Designing a nanobody against a universal stress protein

A surface that mixes oily side chains, charges and exposed backbone poses a chemical problem. A binder must cover the nonpolar parts closely, while offering new partners to any polar groups it pulls away from water. The site considered here, where helix, strand and loop meet on a universal stress protein from Streptacidiphilus carbonis, is such a surface.

Target sequence, possibly a single domain of the protein: MTGDQGRGRIVVGVSGSLANLAALRHSVFQARTTNRPLVAVLAWTPPGGEVGYRAAPCPPLAQVWRECAQDQLRTAFEQALGGLPADLDIQPMVIHGPSGPALCAIADNPDDLLVIGAGRRGTRARTLHGHVSRYVLANARCPVLAVPWTCPFKTSRHALRHLEREATSNG

Starting nanobody sequence: QVQLVESGGGLVQSGDSLRLSCTASGRTFSVTVMGWYRQAPGKRRELVADINNFLETNYADSVKGRFTISRDNTKDTVYLQMNSLKPEDTAVYYCNARSRRTGSEYWGKGTQVTVSS

In silico complex, binder last:
Amino acid sequence: MTGDQGRGRIVVGVSGSLANLAALRHSVFQARTTNRPLVAVLAWTPPGGEVGYRAAPCPPLAQVWRECAQDQLRTAFEQALGGLPADLDIQPMVIHGPSGPALCAIADNPDDLLVIGAGRRGTRARTLHGHVSRYVLANARCPVLAVPWTCPFKTSRHALRHLEREATSNG
Amino acid sequence: QVQLVESGGGLVQSGDSLRLSCTASGRTFSVTVMGWYRQAPGKRRELVADINNFLETNYADSVKGRFTISRDNTKDTVYLQMNSLKPEDTAVYYCNARSRRTGSEYWGKGTQVTVSS
């Protein structure tokens, strides 16, 4: 289907978290079943914050961070799929900037499908995906698919709180 | 269909540096490997370096340590930084783009690099 210019791409946000690997796997499923290219976007910001970096820019250090981000993206495919699928057109993209704006900028065609992770309950990863999810839902120009991570540990956190209450109670 | 536009060739002295660039346009989403080949007069076209879309690189032994390939997927552009150039690096350098999925292959028009002693 090389002549189909009207079909959009599958665009997936990659963060490297376990919850996000489910989103990556599902995006590959979507790309395969709809015969569409996959764009995998990993956005990064300086570890000490963008404001701090701008005060004393260091291009060699920024290059190190970009390379780390590229390694994270490669690692996500290895962890989710055992490597890069040979049967798909995949374009990995590493973007300096916050994830929400980067995803919305890349997924700029109404026919695109933007895939993101829903995150895990009660973790920092869920909090980060929550912020990205809210931004994307408010600003996306295409349909958004939020993929939940059905790990027993999401349920287990609530179960662990129950067990902790029982362990400390006099009853 | 993918079009490749090269730039950066020229005439330089031994020991100098040059940077080649190549930008792809058209159906670039299918391109998984980009790279550079070269052909000196009377010689076969040979791989210089290539880089996949995950930035894994491969170099000819003759250029290792002197040449560096890089790629920016947001710009569909590949670069070749050529340091410590030698007269034996004199050739026409061709940009190449390939799809592993379909086997499609595309070539630029080539750019001349001439290194005088």

All structures here are computed, and the effect of each change is inferred from how a prediction model scores the interface, with nothing measured. Residues are numbered sequentially along each chain, without an antibody numbering scheme.

At the start, the binder's CDR1 loop lies by the target's Pro37 and Gln91, CDR2 meets the helix bearing Arg74 and the strand bearing Pro92, and CDR3 reaches the loop around Asp89. The binder's framework also takes part: Asn73 hydrogen-bonds to the backbone of the target's Pro92, and Thr74 rests on its Met93 and Ile95. Each variant is made from the running best and compared with it.

(1) R27P+F29Y is predicted to destabilize the complex greatly. In CDR1, Arg27 has no steady contact, while Phe29 rests on the target's Pro37. The variant cannot be placed on the target with confidence, so its new contacts are unknown. Proline restricts the backbone and might distort the loop, but the two changes cannot be judged separately.

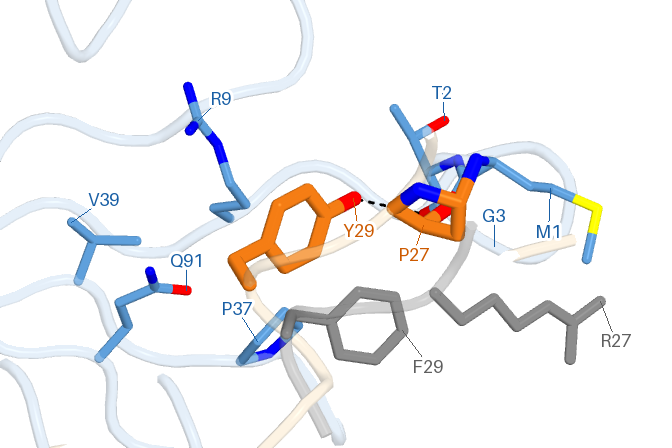
R27P+F29Y near the target's Arg9, Pro37, Val39 and Gln91, with old side chains gray, new ones orange and target residues blue. Only one of the repeated predictions is pictured each time, with dashes for its possible hydrogen bonds; the text goes by what most predictions agree on, which may be fewer bonds.

(2) With S30K, predicted affinity decreases. Ser30 of CDR1 only grazes the target's Asp89. A lysine might in principle pair with that carboxylate, yet no reliable pose emerges. A nearby opposite charge does not guarantee a salt bridge.

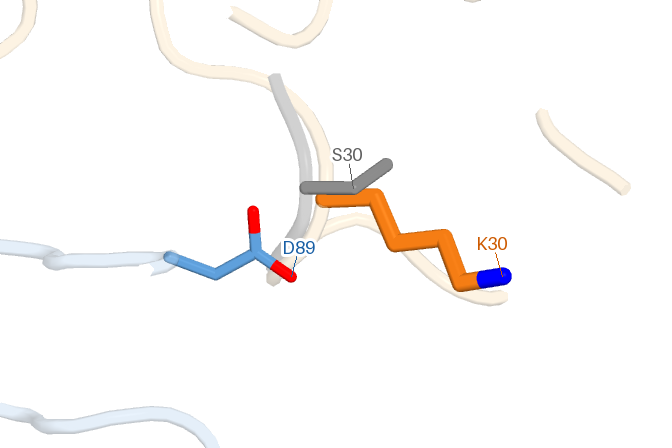
S30K beside the target's Asp89.

(3) R27K is inferior by the score. The positive charge is kept, and neither side chain holds a steady target contact. Elsewhere, the binder's Glu56 comes to rest against the target's Arg74. These contacts do not explain the decline.

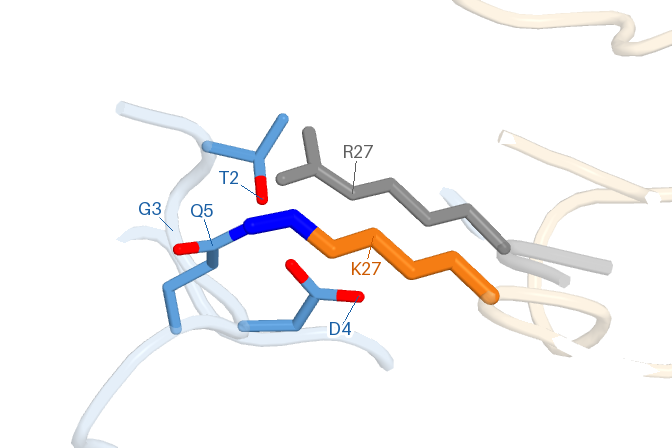
R27K with the target's Thr2, Gly3, Asp4 and Gln5.

(4) S30R+G103R is predicted to impair binding. Arginines replace the serine near the target's Asp89 and a CDR3 glycine with no lasting contact, and the pose becomes uncertain. Together with variant 2, this suggests that position 30 accommodates long, positive side chains poorly, although losing the flexible glycine may also matter.

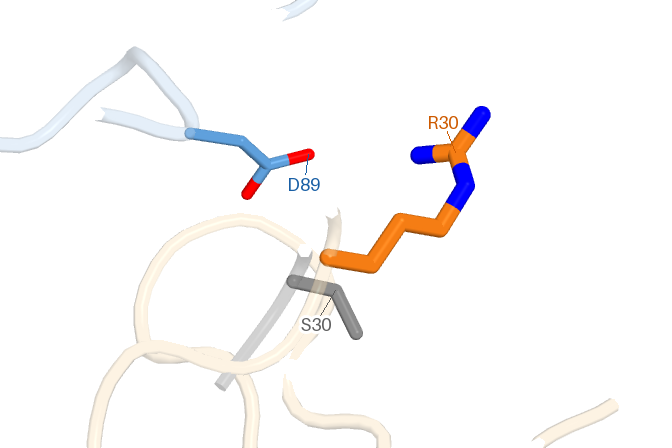
S30R next to the target's Asp89.

(5) Predicted affinity decreases sharply with F29L+R101Y. Arg101 in CDR3 lies against the target's Leu88 and Asp89, forming a salt bridge with the latter. Tyrosine cannot supply that charge, and leucine removes the binder's aromatic ring from the target's Pro37. Either loss could explain why no convincing pose is found.

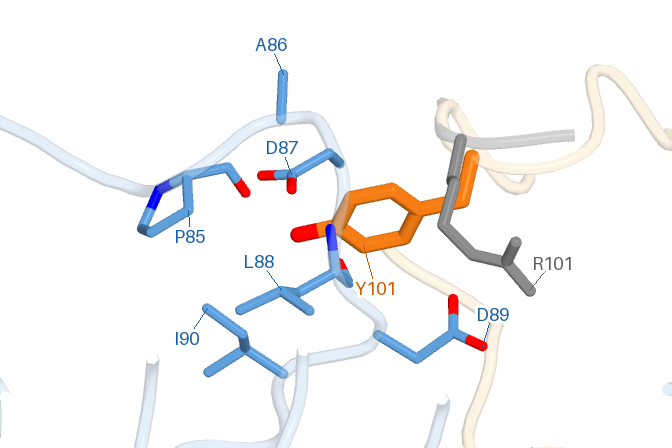
R101Y overlaid on the earlier pose, by the target's Asp87, Leu88 and Asp89.

(6) R27Q+S99H is predicted to destabilize the complex. Neither Arg27 in CDR1 nor Ser99 in CDR3 touches the target steadily, and the variant's placement is unreliable. The contacts offer no explanation.

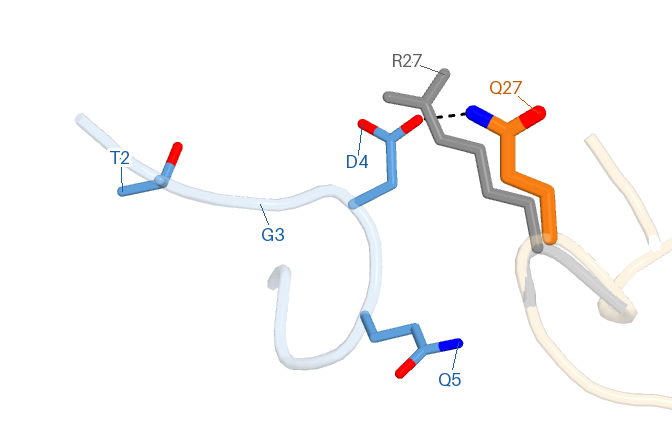
R27Q near target residues Thr2 to Gln5.

(7) E56Q+R101Q is inferior by the score. Both charges become neutral amides: Glu56 of CDR2 only brushes the target's Arg74, whereas Arg101 pairs with its Asp89. The model finds no dependable pose. Losing the salt bridge is a plausible cause, shared with variant 5, but neither variant isolates it.

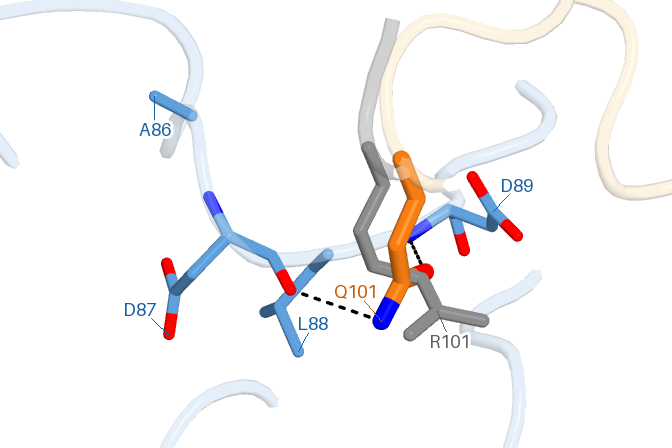
R101Q beside the target's loop from Ala86 to Asp89.

(8) L55T leaves predicted affinity about the same. Leu55 in CDR2 leans on the target's helical Gln70. Threonine keeps that contact and adds a hydrogen bond, so the polar gain may simply offset the smaller nonpolar surface. The starting design remains the running best.

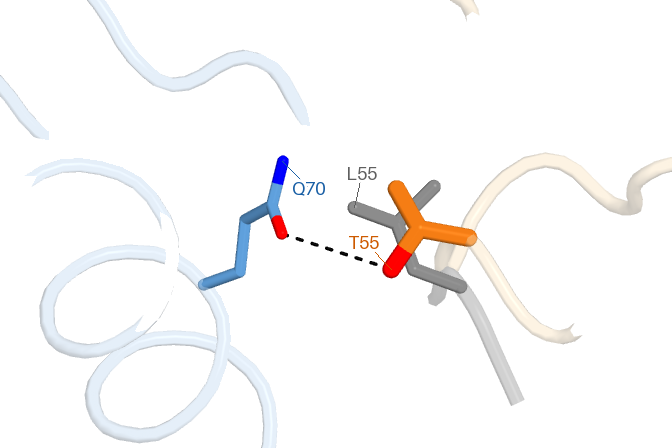
L55T with the target's Gln70.

(9) T28W+F54E is predicted to impair binding severely. Phe54 of CDR2 sits among the target's Leu73, Arg74, Phe77, Leu84 and Pro92, a largely nonpolar pocket where burying a carboxylate should be costly. Thr28 of CDR1 makes a backbone hydrogen bond to the target's Gln91, which a bulky tryptophan might disturb. With no trustworthy pose, the blame cannot be divided.

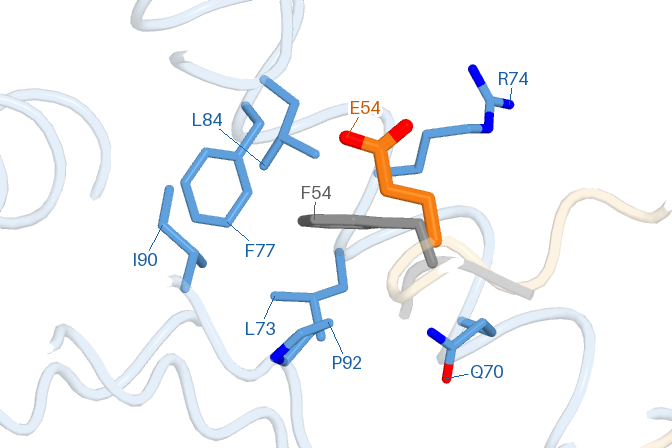
F54E superimposed on the earlier pose, among the target's Leu73, Arg74, Phe77, Leu84 and Pro92.

(10) With R27D+F54Y, predicted affinity decreases steeply. The binder's charge at position 27 is reversed, and its pocket-filling ring gains a hydroxyl. The new contacts cannot be read reliably. That hydroxyl may lack room or a partner near the target's Phe77 and Leu84, though the aspartate could also contribute.

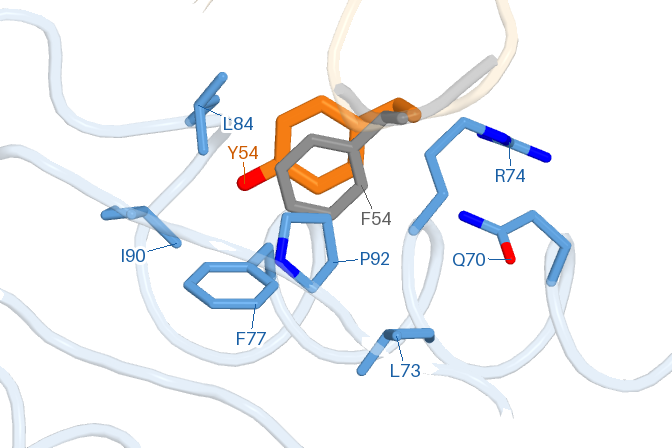
F54Y laid onto the earlier pose, with the target's Leu73, Phe77, Leu84 and Pro92.

(11) L55S+E56T is predicted to stabilize the complex. The binder's Ser55 trades leucine's packing for a hydrogen bond to the target's Gln70, and Thr56 gives up glutamate's faint contact with the target's Arg74. A small hydroxyl side chain suits a glutamine partner, but threonine made such a bond in variant 8 without benefit, so the bond alone is an incomplete explanation. Both changes pass into the new running best.

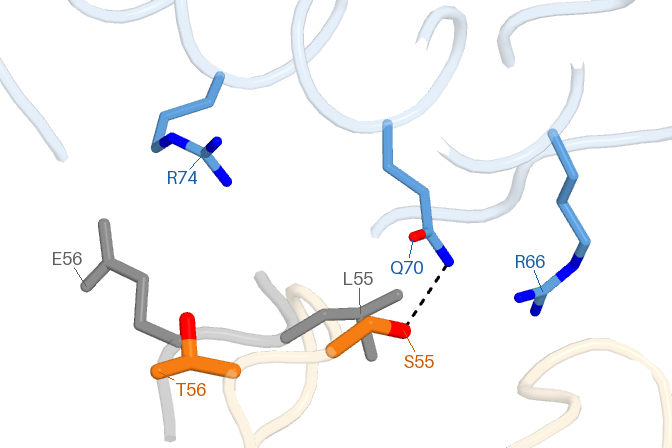
L55S+E56T alongside the target's Arg66, Gln70 and Arg74.

(12) F54V is far inferior by the score. In the running best, the binder's Phe54 nestles against the target's Arg74, Phe77, Leu84 and Pro92, whereas the valine variant has no well-defined pose. Valine is nonpolar but short, and probably leaves much of the pocket empty. This single change suggests that hydrophobicity alone is insufficient here.

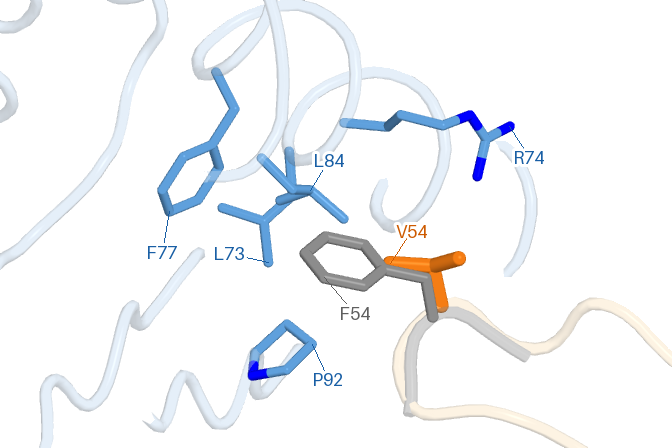
F54V placed on the earlier pose, facing the target's Leu73, Arg74, Phe77, Leu84 and Pro92.

(13) Predicted affinity increases with R27Y. In the running best, the binder's Arg27 now forms a salt bridge with the target's Asp4. Tyrosine instead lies against the target's Asp89 and hydrogen-bonds to it. The binder's Phe29 leaves Asp89 and gains contact with the target's Arg9, while its Phe54 regains the target's Leu73. A rigid ring tipped with a hydroxyl may seat CDR1 better than a flexible chain reaching toward the target's N-terminus. Tyr27 is carried forward.

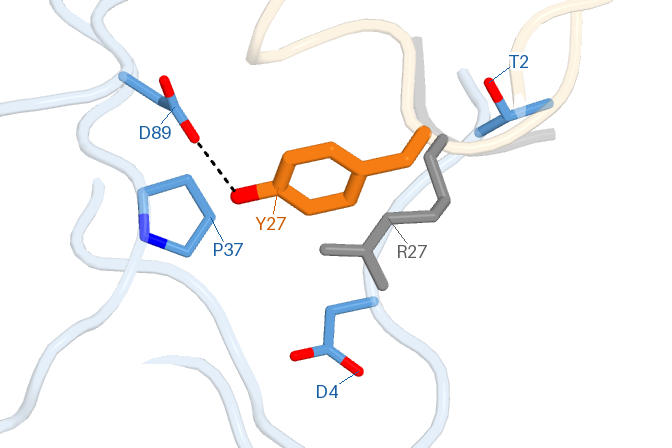
R27Y with the target's Thr2, Asp4, Pro37 and Asp89.

(14) F29Y+N52D is predicted to improve binding. The binder's Tyr29 keeps the ring's contacts with the target's Arg9, Pro37, Val39 and Gln91, loses that with Met1, and adds a hydrogen bond to Arg9. Position 52 in CDR2 has no steady contact before or after. The new bond is an attractive explanation, but an indirect effect of Asp52 cannot be excluded. F29Y also appeared in variant 1, so the loss there probably reflects the proline or the different background. Both changes join the running best.

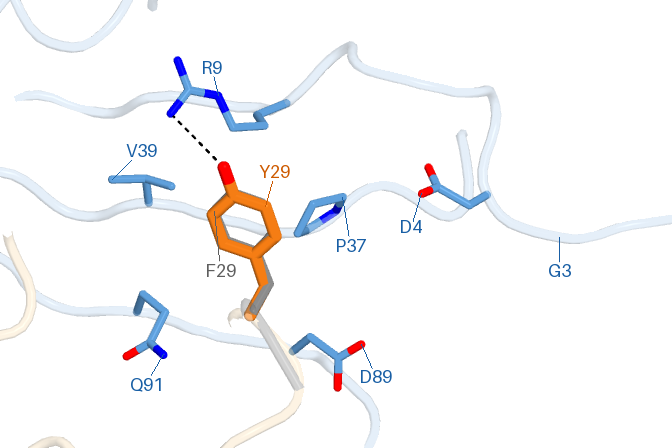
F29Y among the target's Arg9, Pro37, Val39 and Gln91.

(15) F54L+S104E is predicted to destabilize the complex greatly. The binder's Phe54 now both fills its pocket and makes a backbone hydrogen bond to the target's Arg74, while Ser104 in CDR3 has no stable contact. The variant cannot be positioned confidently. Suspicion falls on the pocket residue, though this pair alone cannot settle the matter.

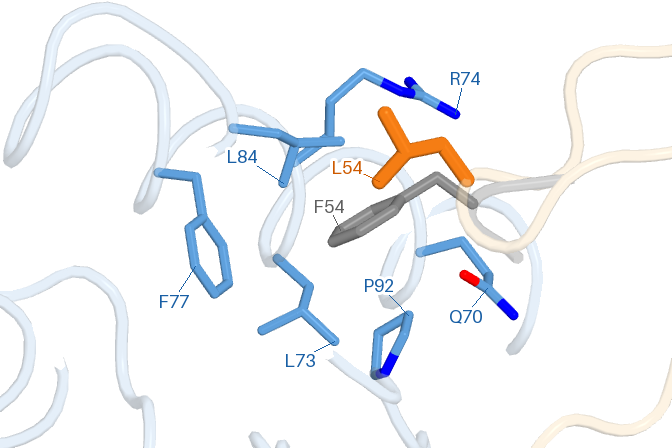
F54L overlaid on the earlier pose, near the target's Leu73, Arg74, Phe77 and Leu84.

(16) F54L alone is also far inferior by the score, and again the pose is uncertain. The leucine is therefore sufficient for a large loss in this background. It may cover the target's Phe77, Leu84 and Pro92 less securely than a broad, flat ring does.

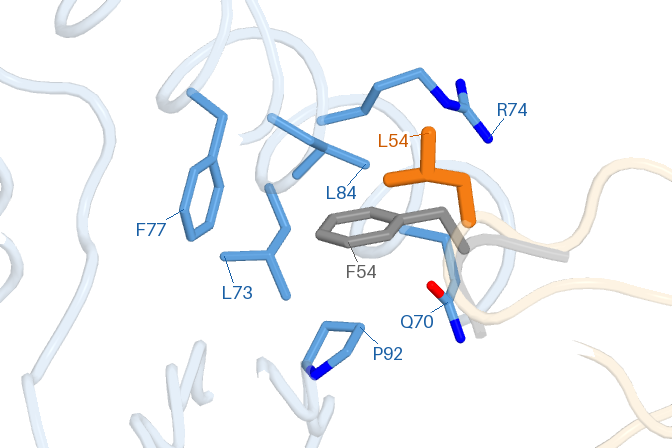
F54L set into the earlier pose, with the target's Phe77, Leu84 and Pro92.

(17) S104E alone is predicted to leave binding essentially unchanged. Neither serine nor glutamate engages the target, which supports attributing the loss in variant 15 to the leucine. The change is not kept.

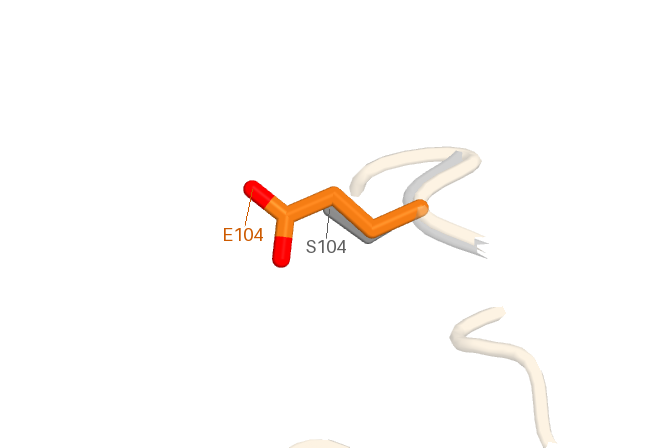
S104E, with no target residue close enough to be drawn.

(18) T32S+F54L is about level with the running best by the score. The binder's Leu54 touches the target's Arg74, Phe77, Leu84 and Pro92, but loses Leu73 and the backbone bond to Arg74. Elsewhere, the binder's Tyr27 and Arg101 gain packing against the target's Asp89, and a hydrogen bond from framework Asp76 to the target's Gln91 appears as Thr28 loses its own. Position 32 in CDR1 has no steady contact with either side chain, yet comparison with variant 16 shows that T32S offsets the leucine's penalty, perhaps by letting the loops resettle. Neither change is kept.

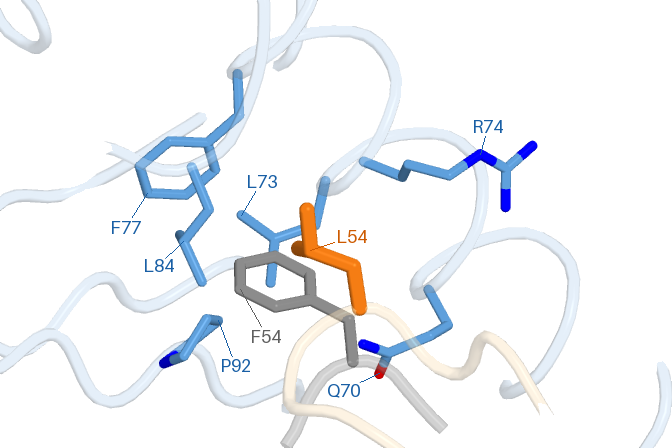
F54L with the target's Leu73, Arg74, Phe77, Leu84 and Pro92.

The best design overall is variant 14, which carries R27Y+F29Y+N52D+L55S+E56T. It is far superior to the start by the score, and its interface is predicted with confidence.

Final nanobody sequence: QVQLVESGGGLVQSGDSLRLSCTASGYTYSVTVMGWYRQAPGKRRELVADIDNFSTTNYADSVKGRFTISRDNTKDTVYLQMNSLKPEDTAVYYCNARSRRTGSEYWGKGTQVTVSS

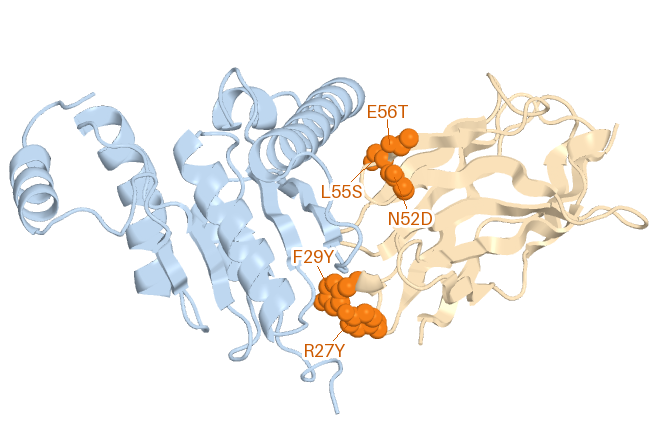
The final complex, with the target pale blue, the binder pale orange and side chains that differ from the start as orange spheres.

For this target, the predictions favor phenylalanine at binder position 54, filling the pocket of Leu73, Arg74, Phe77, Leu84 and Pro92. In CDR1 they favor rings that also hydrogen-bond: Tyr27 to the target's Asp89, and Tyr29 to its Arg9 while covering Pro37 and Val39. The binder's Arg101 supplies a positive partner for Asp89. Along the target's strand, the modelled interface retains hydrogen bonds from the binder's Thr28, Asn53 and Asn73 to Gln91, Ile90 and Pro92 respectively, with the binder's Thr74 against Met93 and Ile95. Small polar residues at binder positions 55 and 56 are favored as a pair, though neither is a steady contact in the final model.

The predictions argue against smaller side chains at binder position 54, with leucine tolerated only alongside Ser32, and against lysine at 27 or 30. On the weaker evidence of paired changes, they also discourage polar groups at 54, arginine at 30, proline, glutamine or aspartate at 27, and removing the charge at 101.